# Reading a Two-Helix Interface: A Binder for a Paenibacillus GAF Domain

The target is a GAF domain-containing protein from Paenibacillus.

Target sequence: MDGGYTFAASDLQADRWREETGSDFAGIARLDEEGRLRWSALSGSTSTRTAQLTFKGARGDGFIATAIRSGRPTAYDARRASSMAGARSEPLLLAESLLAALALPCMERTGRLAGLLIFGRRSEEPYSENEIAGALAAFCQNRL

Starting binder sequence: MPLSERNLSARERRRLRRRRKQRILEPLAMIFQGLEDFLEELRAENGESGSAIERAIKALMPILYRIHLRIARSQ

This is the structural model for those sequences.
């Protein structure tokens, strides 16, 4: 889990980022030694099952896998998902009762995935383009 | 004592309703995760996709998600 990127992953950090993004849920995931994503911090979680959920990585069908494959922020919006083809479910959405969510893949300077930030709301207020850009800049910047 | 006999604030009632919803949604999330795990095992074991069992399971997952949406949105 190394490179030029430093990512502070604690429950206190997740609390601050959850509040700053106006989210009801925040999760920070990092790669383990085997290259698998693991939760390293959770904030606003209402289910003990969330920590037990496994990531499918790039092979999944939902917004998280889309973010990993593209390397770009990917949002989920339950209002659009219920009315549009292509919407993909994730166990996290069910476990935490989320109706809006945002996955931010944090990339190292080498282009490798360093970690993943996931934010969610239990209201149907989607993440705006300005909110997404601000979160990416604030939370996923490379360290020099 | 029944909670209906307490003088709960509107805020407390909303929190209780949210907790009740999550008690229903939590098992659905674990079922959904289990179906995803099962699909991965089928694919690894068979080395292909598109089996009748795989297709049936893939058809169930959106249904579970729609049930989730109805519950999460309900009063």
């Amino acid at each position: 889990m190394d490179g030029g990127y430093t990512f502070a992953a604690s429950d206190l950090q997740a609390d601050r980022w959850r509040e700053e993004t106006g989210s009801d849920f925040a999760g920070i995931a990092r790669l383990d030694e085997e290259g698998r994503l693991r939760w390293s911090a959770l904030s606003g979680s209402t289910s003990t099952r969330t920590a037990q959920l496994t990531f499918k990585g790039a092979r999944g069908d939902g917004f998280i896998a889309t973010a990993i494959r593209s390397g770009r922020p990917t949002a989920y919006d339950a209002r659009r998902a219920s009315s549009m083809a292509g919407a993909r479910s994730e166990p996290l959405l069910l476990a935490e009762s989320l109706l809006a969510a945002l996955a931010l893949p944090c990339m190292e300077r080498t282009g490798r995935l360093a970690g993943l930030l996931i934010f969610g709301r239990r209201s149907e207020e989607p993440y705006s383009e300005n909110e997404i850009a601000g979160a990416l800049a604030a939370f996923c910047q490379n360290r020099l | 004592m029944p909670l209906s006999e307490r003088n709960l604030s509107a805020r407390e009632r909303r929190r209780l309703r949210r907790r009740r919803k999550q008690r229903i949604l939590e098992p659905l999330a674990m079922i959904f995760q289990g179906l995803e795990d099962f699909l991965e095992e089928l694919r690894a074991e068979n080395g292909e996709s598109g089996s009748a069992i795989e297709r049936a399971i893939k058809a169930l997952m959106p249904i579970l998600y729609r049930i989730h949406l109805r519950i999460a949105r309900s009063q």

Every structure here is a model, and every binding outcome was estimated by computation from the predicted interface; none has been measured.

## Around Ser47, Arg49 and Leu94

Trial 1 made one change to the starting design, the first parent sequence. If E26K was applied to the binder, binding was predicted to go down. Glu26, in helix 1 of the binder, had hydrogen-bonded to the target's Ser47 and lain against Ser47 and Arg49. With lysine there, the model gave no reliable placement, so its new contacts cannot be read. A likely reason is charge: glutamate suits a neighbor like Arg49, and lysine repels it. The change was dropped.

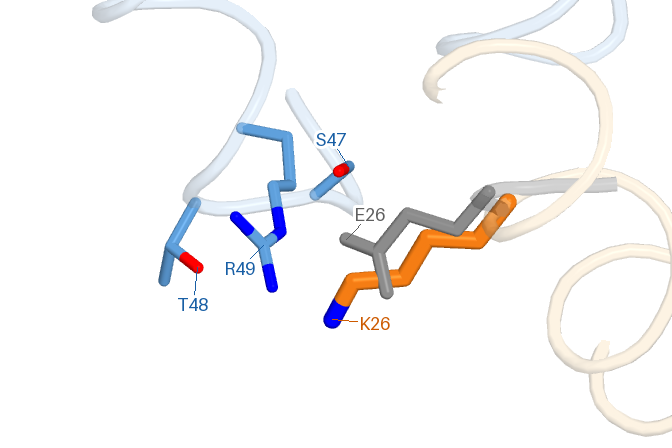
Close-up of E26K near target residues Ser47, Thr48 and Arg49, with the old side chain in gray, the new one in orange and the target in blue. In every panel, a dashed line is a polar contact in that particular model; the text follows the consensus of the predictions, so the two can differ.

Consider L28E/A72P, the two changes of trial 2, which were predicted to worsen binding greatly. In the parent sequence, Leu28 in helix 1 lightly touched the target's Leu94, and Ala72 in helix 2 lightly touched Leu99. Neither new residue was placed with confidence. Proline tends to break a helix, and glutamate brings charge toward a greasy leucine, so either could have done the harm; the trial cannot separate them. Both were dropped.

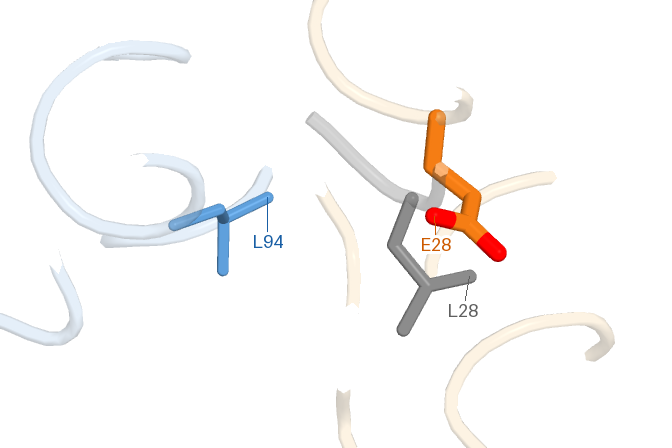
Close-up of L28E beside Leu94 of the target.

## The Tyr76 and Ser89 Edge

Here is the takeaway for F32Y/Y65K, tried together in trial 3: predicted binding improved. Phe32, in helix 1, had packed against the target's Ser89, Pro91 and Leu94; Tyr32 kept the first two. In helix 2, Tyr65 had hydrogen-bonded to Tyr76 and packed on it and Ser89, while Lys65 kept only Ser89. Elsewhere, the binder's His68 gained packing on Leu93 and hydrogen bonds to the backbone of Leu93 and Leu98, and Glu36 lost its packing on Lys56. The gains at His68 may have outweighed the losses, but the credit cannot be divided. Both changes entered the new parent sequence.

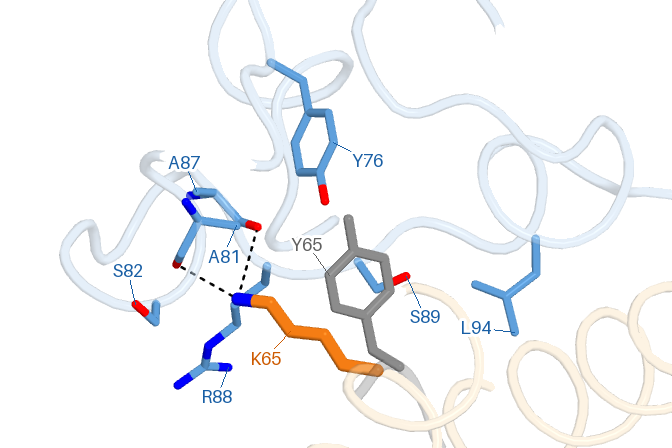
Close-up of Y65K near target residues Tyr76, Ser89 and Leu94.

## The Pro91 to Ala95 Surface

A29G, the single change of trial 4, greatly weakened predicted binding to the target. Ala29 sits in helix 1, where its small side chain rested against the target's Pro91, Leu94 and Ala95. Glycine has no side chain to fill that space and also makes a helix more flexible, which probably explains the loss. The model placed it without confidence, and the parent sequence stood.

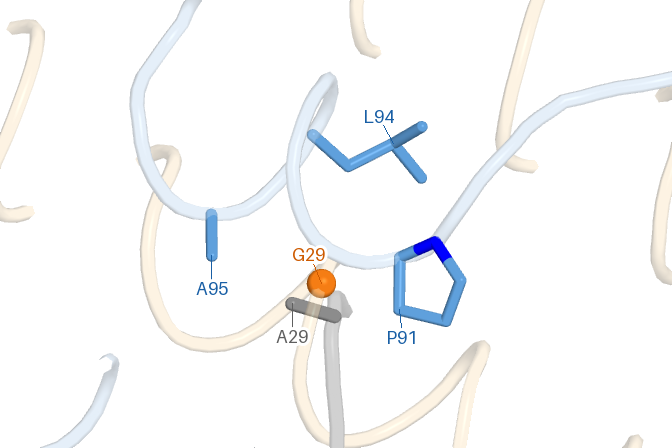
Close-up of A29G near target residues Pro91, Leu94 and Ala95.

If R18K/A29I was applied to the binder, as in trial 5, binding was predicted to go down by a wide margin. Arg18, near the start of the helix 1 interface, had only grazed the target's Thr46, whereas Ala29 was in firm contact with Pro91, Leu94 and Ala95. Neither replacement had a dependable position. Isoleucine may be too bulky for the close contact at position 29, though R18K came with it and cannot be cleared. Neither change was kept.

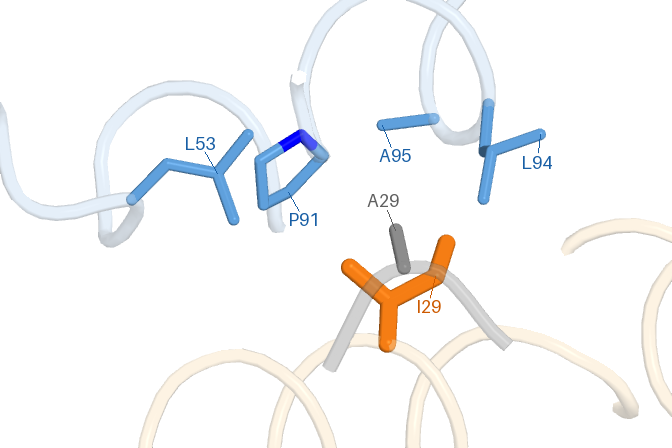
Close-up of A29I near target residues Leu53, Pro91, Leu94 and Ala95.

## Ser97, Tyr76 and Asp61

Consider L25F/K65E, the paired changes of trial 6, which were predicted to improve binding. In helix 1, Leu25 had packed on the target's Ser97, and Phe25 did the same. In helix 2, Lys65 had touched only Ser89; Glu65 kept that contact, packed on Tyr76 and hydrogen-bonded to it. Tyr32 regained Leu94, while His68 lost its packing on Leu93 and its hydrogen bond to the backbone of Leu98, and Ala72 lost Leu99. The restored polar contact with Tyr76 may have helped, but the pair was not tested apart. Both changes were carried forward.

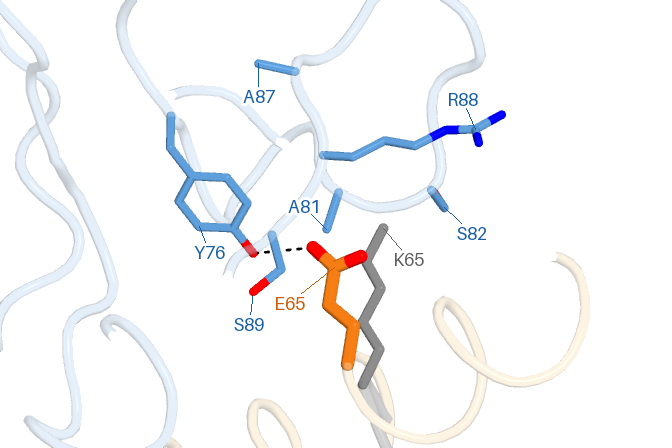
Close-up of K65E near target residues Tyr76 and Ser89.

The takeaway for R43K/E65L, trial 7, was that predicted binding deteriorated badly. Arg43, late in helix 1, had formed a salt bridge with the target's Asp61; Lys43 made no lasting contact. Glu65 had hydrogen-bonded to Tyr76, and Leu65 instead packed on Gly86 and Ser89. Tyr32 also lost its contact with Glu90. Leucine's side chain cannot hydrogen-bond, so two polar links vanished at once, and their shares of the loss are unknown. The parent sequence was retained.

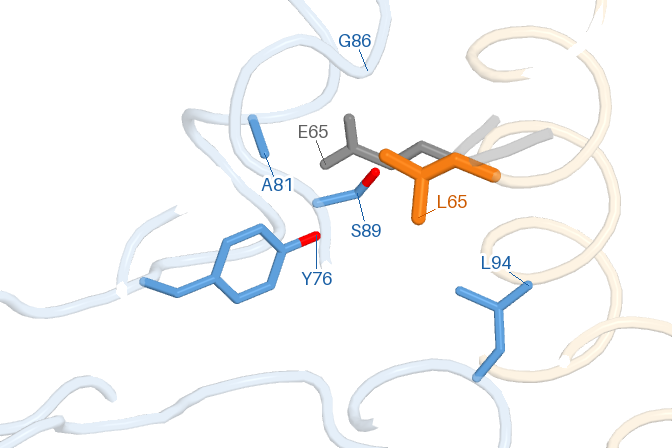
Close-up of E65L near target residues Tyr76, Gly86 and Ser89.

## Back to Arg49, and Across to Asp61

E26R, the only change in trial 8, weakened predicted binding to the target. Glu26 had kept its hydrogen bond to the target's Ser47 and its packing on Ser47 and Arg49. Arg26 lost Ser47 and lay against Arg49, placing like charges together. That repulsion is the probable cause, and it would account for E26K as well. The change was discarded.

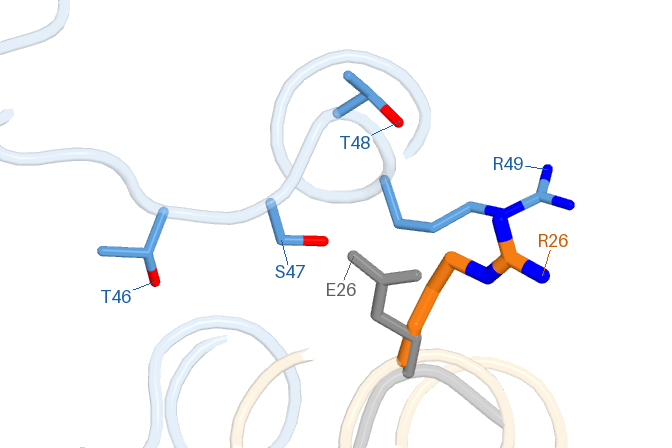
Close-up of E26R near target residues Ser47 and Arg49.

If K58E was applied to the binder, in trial 9, binding was predicted to go down. Lys58, in helix 2, had made only slight contact with the target's Asp61 and Arg88, and Glu58 made none that lasted. A negative charge near Asp61 could be unfavorable, but Arg88 should pull the other way, so the contacts explain this result only in part. Lys58 stayed.

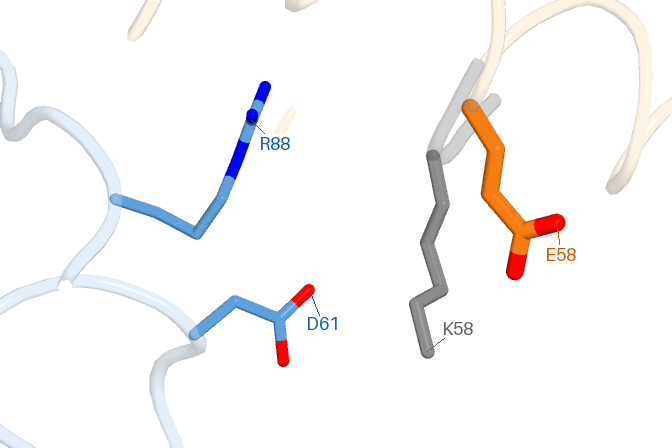
Close-up of K58E near target residues Asp61 and Arg88.

## Ser97 and Thr46

Consider F25S, made alone in trial 10, which was predicted to improve binding. Phe25 had packed on the target's Ser97, while Ser25 touched Leu94 and Ser97 only lightly. Around it, Arg18 gained packing on Thr46, Ala72 regained Leu99, and His68 exchanged a hydrogen bond to the backbone of Leu93 for one to the backbone of Leu98. A smaller side chain may have let the neighboring residues settle closer. Ser25 joined the parent sequence.

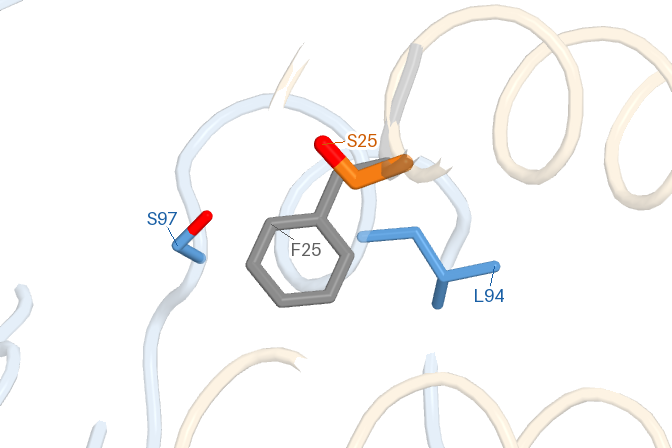
Close-up of F25S near target residues Leu94 and Ser97.

The takeaway for Q22I, trial 11, was that predicted binding deteriorated. Gln22, in helix 1, had hydrogen-bonded to the target's Thr46 and to that residue's backbone. Ile22 still packed on Thr46 but made neither hydrogen bond, as expected of a side chain with no polar group. This loss probably drove the result, and Gln22 was kept.

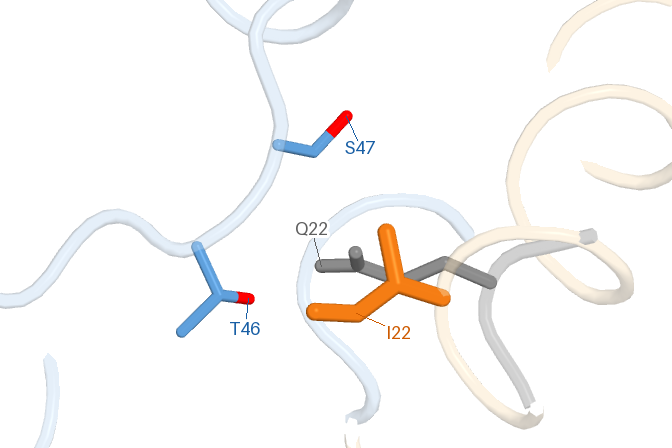
Close-up of Q22I near target residues Thr46 and Ser47.

## From Ser89 to Arg59

Y32L/E40M, the two changes of trial 12, weakened predicted binding to the target. Leu32 packed on the same target residues as Tyr32 had: Ser89, Glu90, Pro91 and Leu94. Glu40, further along helix 1, had held Arg59 through packing and a salt bridge; Met40 packed on Arg59 and Lys56 but, being uncharged, formed no salt bridge. Ser25, Ala29 and Leu69 each gained a contact, while Arg73 lost its hydrogen bond to the backbone of Ala78. The missing salt bridge may have mattered, though Y32L could also have contributed. Neither was retained.

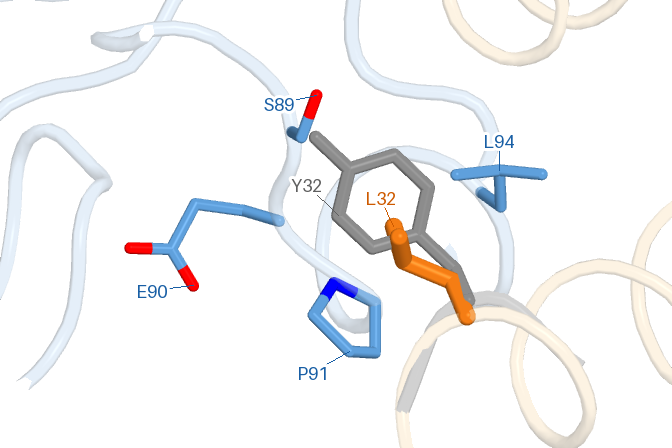
Close-up of Y32L near target residues Ser89, Glu90, Pro91 and Leu94.

If E40D/R70E was applied to the binder, as in trial 13, binding was predicted to go down. Asp40 kept the negative charge but paired with the target's Lys56 instead of Arg59, perhaps because its side chain is shorter. Residue 70, in helix 2, had no lasting target contact before or after. Arg43 also lost its salt bridge with Asp61, despite new packing by Gln22 on Thr46 and Leu69 on Ala78. The two changes were not separated, and both were dropped.

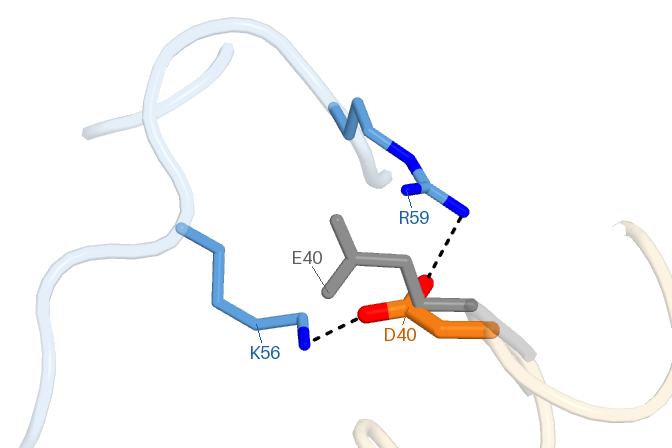
Close-up of E40D near target residues Lys56 and Arg59.

## Leu94 and Its Neighbors

Consider L28A/A29M, trial 14, which was predicted to worsen binding greatly. Leu28 had packed on the target's Leu94, which Ala28 scarcely reached. Met29 spread over Arg49, Leu53, Pro91, Leu94 and Ala95, more than Ala29 had touched. Yet Arg43 lost its salt bridge with Asp61, and Glu65 its packing on Tyr76. The larger side chain at 29 may have crowded the interface, but the shortened residue 28 could be equally to blame. The parent sequence remained.

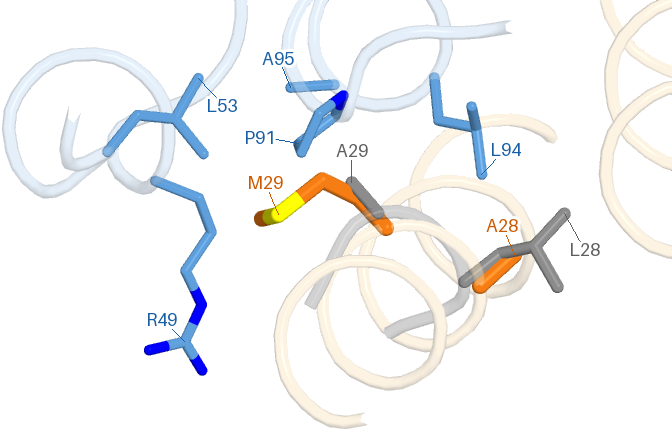
Close-up of L28A and A29M near target residues Arg49, Leu53, Pro91, Leu94 and Ala95.

## Ser89 to Pro91, and Thr46 Again

The takeaway for Y32H, the lone change of trial 15, was that predicted binding improved. His32 kept the contacts of Tyr32 with the target's Ser89, Glu90 and Pro91 but gave up Leu94. Ser25 then packed on Leu94 and hydrogen-bonded to its backbone, and His68 gained a hydrogen bond to the backbone of Leu93. A smaller, polar ring may suit this mixed patch while leaving Leu94 to its neighbors. His32 entered the parent sequence.

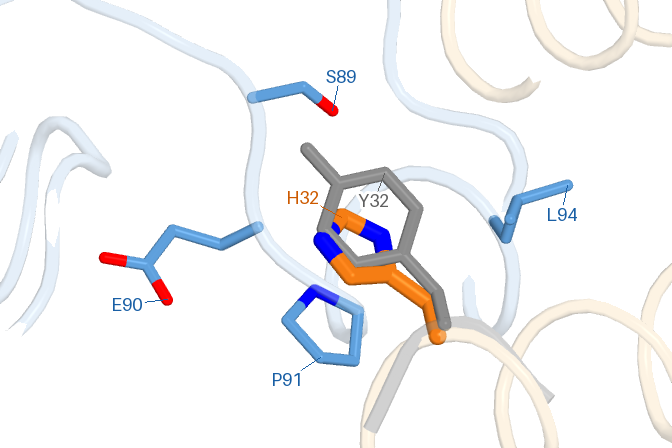
Close-up of Y32H near target residues Ser89, Glu90, Pro91 and Leu94.

Q22I, tried again in trial 16 on this newer parent sequence, weakened predicted binding to the target. Ile22 packed on Thr46 and Ser47, but both of Gln22's hydrogen bonds to Thr46 disappeared, as did Arg18's packing there. The lost polar contacts again offer the likeliest reason. Gln22 was kept.

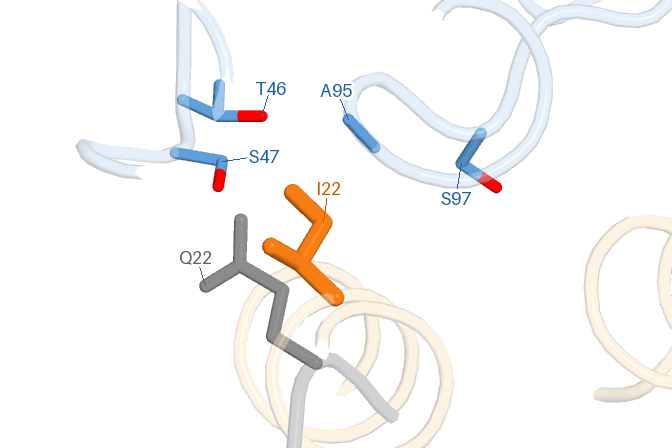
Close-up of Q22I near target residues Thr46 and Ser47.

## The Final Complex

The best design was therefore the parent sequence from trial 15, which differs from the start by L25S/F32H/Y65E and was predicted to bind far better.

Final binder sequence: MPLSERNLSARERRRLRRRRKQRISEPLAMIHQGLEDFLEELRAENGESGSAIERAIKALMPILERIHLRIARSQ

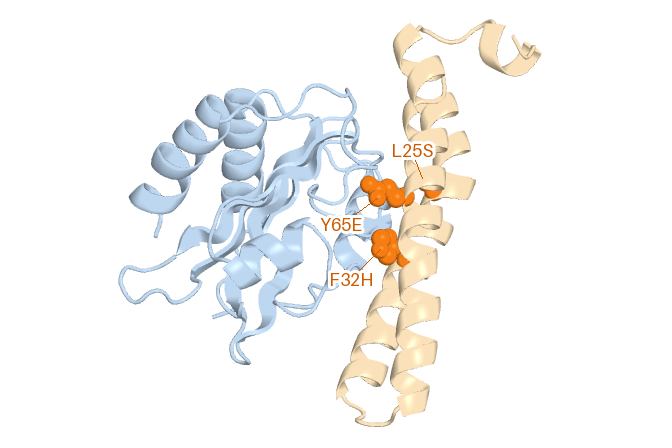
The whole final complex, with the target in pale blue, the binder in pale orange and the side chains that differ from the start as orange spheres.

## What This Target Wants from a Binder

The predictions favor a helix 1 that matches the target's polar and charged groups around a compact greasy center. Position 22 needs a hydrogen-bonding side chain for Thr46; glutamine outranked isoleucine twice. Position 26 needs an acid beside Ser47 and Arg49, and both basic replacements ranked lower. Serine did better than phenylalanine at 25, and histidine better than tyrosine at 32.

At 29, alanine appears to fit best against Pro91, Leu94 and Ala95. Glycine alone was much worse; isoleucine and methionine also fared badly, but only in pairs. Leu28 is best kept, with the same caution.

Glu40 with Arg59, and Arg43 with Asp61, look like useful charge pairs, though changes there were never tested alone. In helix 2, Glu65 can reach Tyr76 and His68 the backbone near Leu93 and Leu98; the evidence for Glu65 comes only from paired changes. Lys58 is worth keeping, for reasons that remain unclear.

What to avoid is positive charge beside Arg49, greasy replacements where hydrogen bonds are made, and bulk against Ala95. More contacts did not always mean better predicted binding.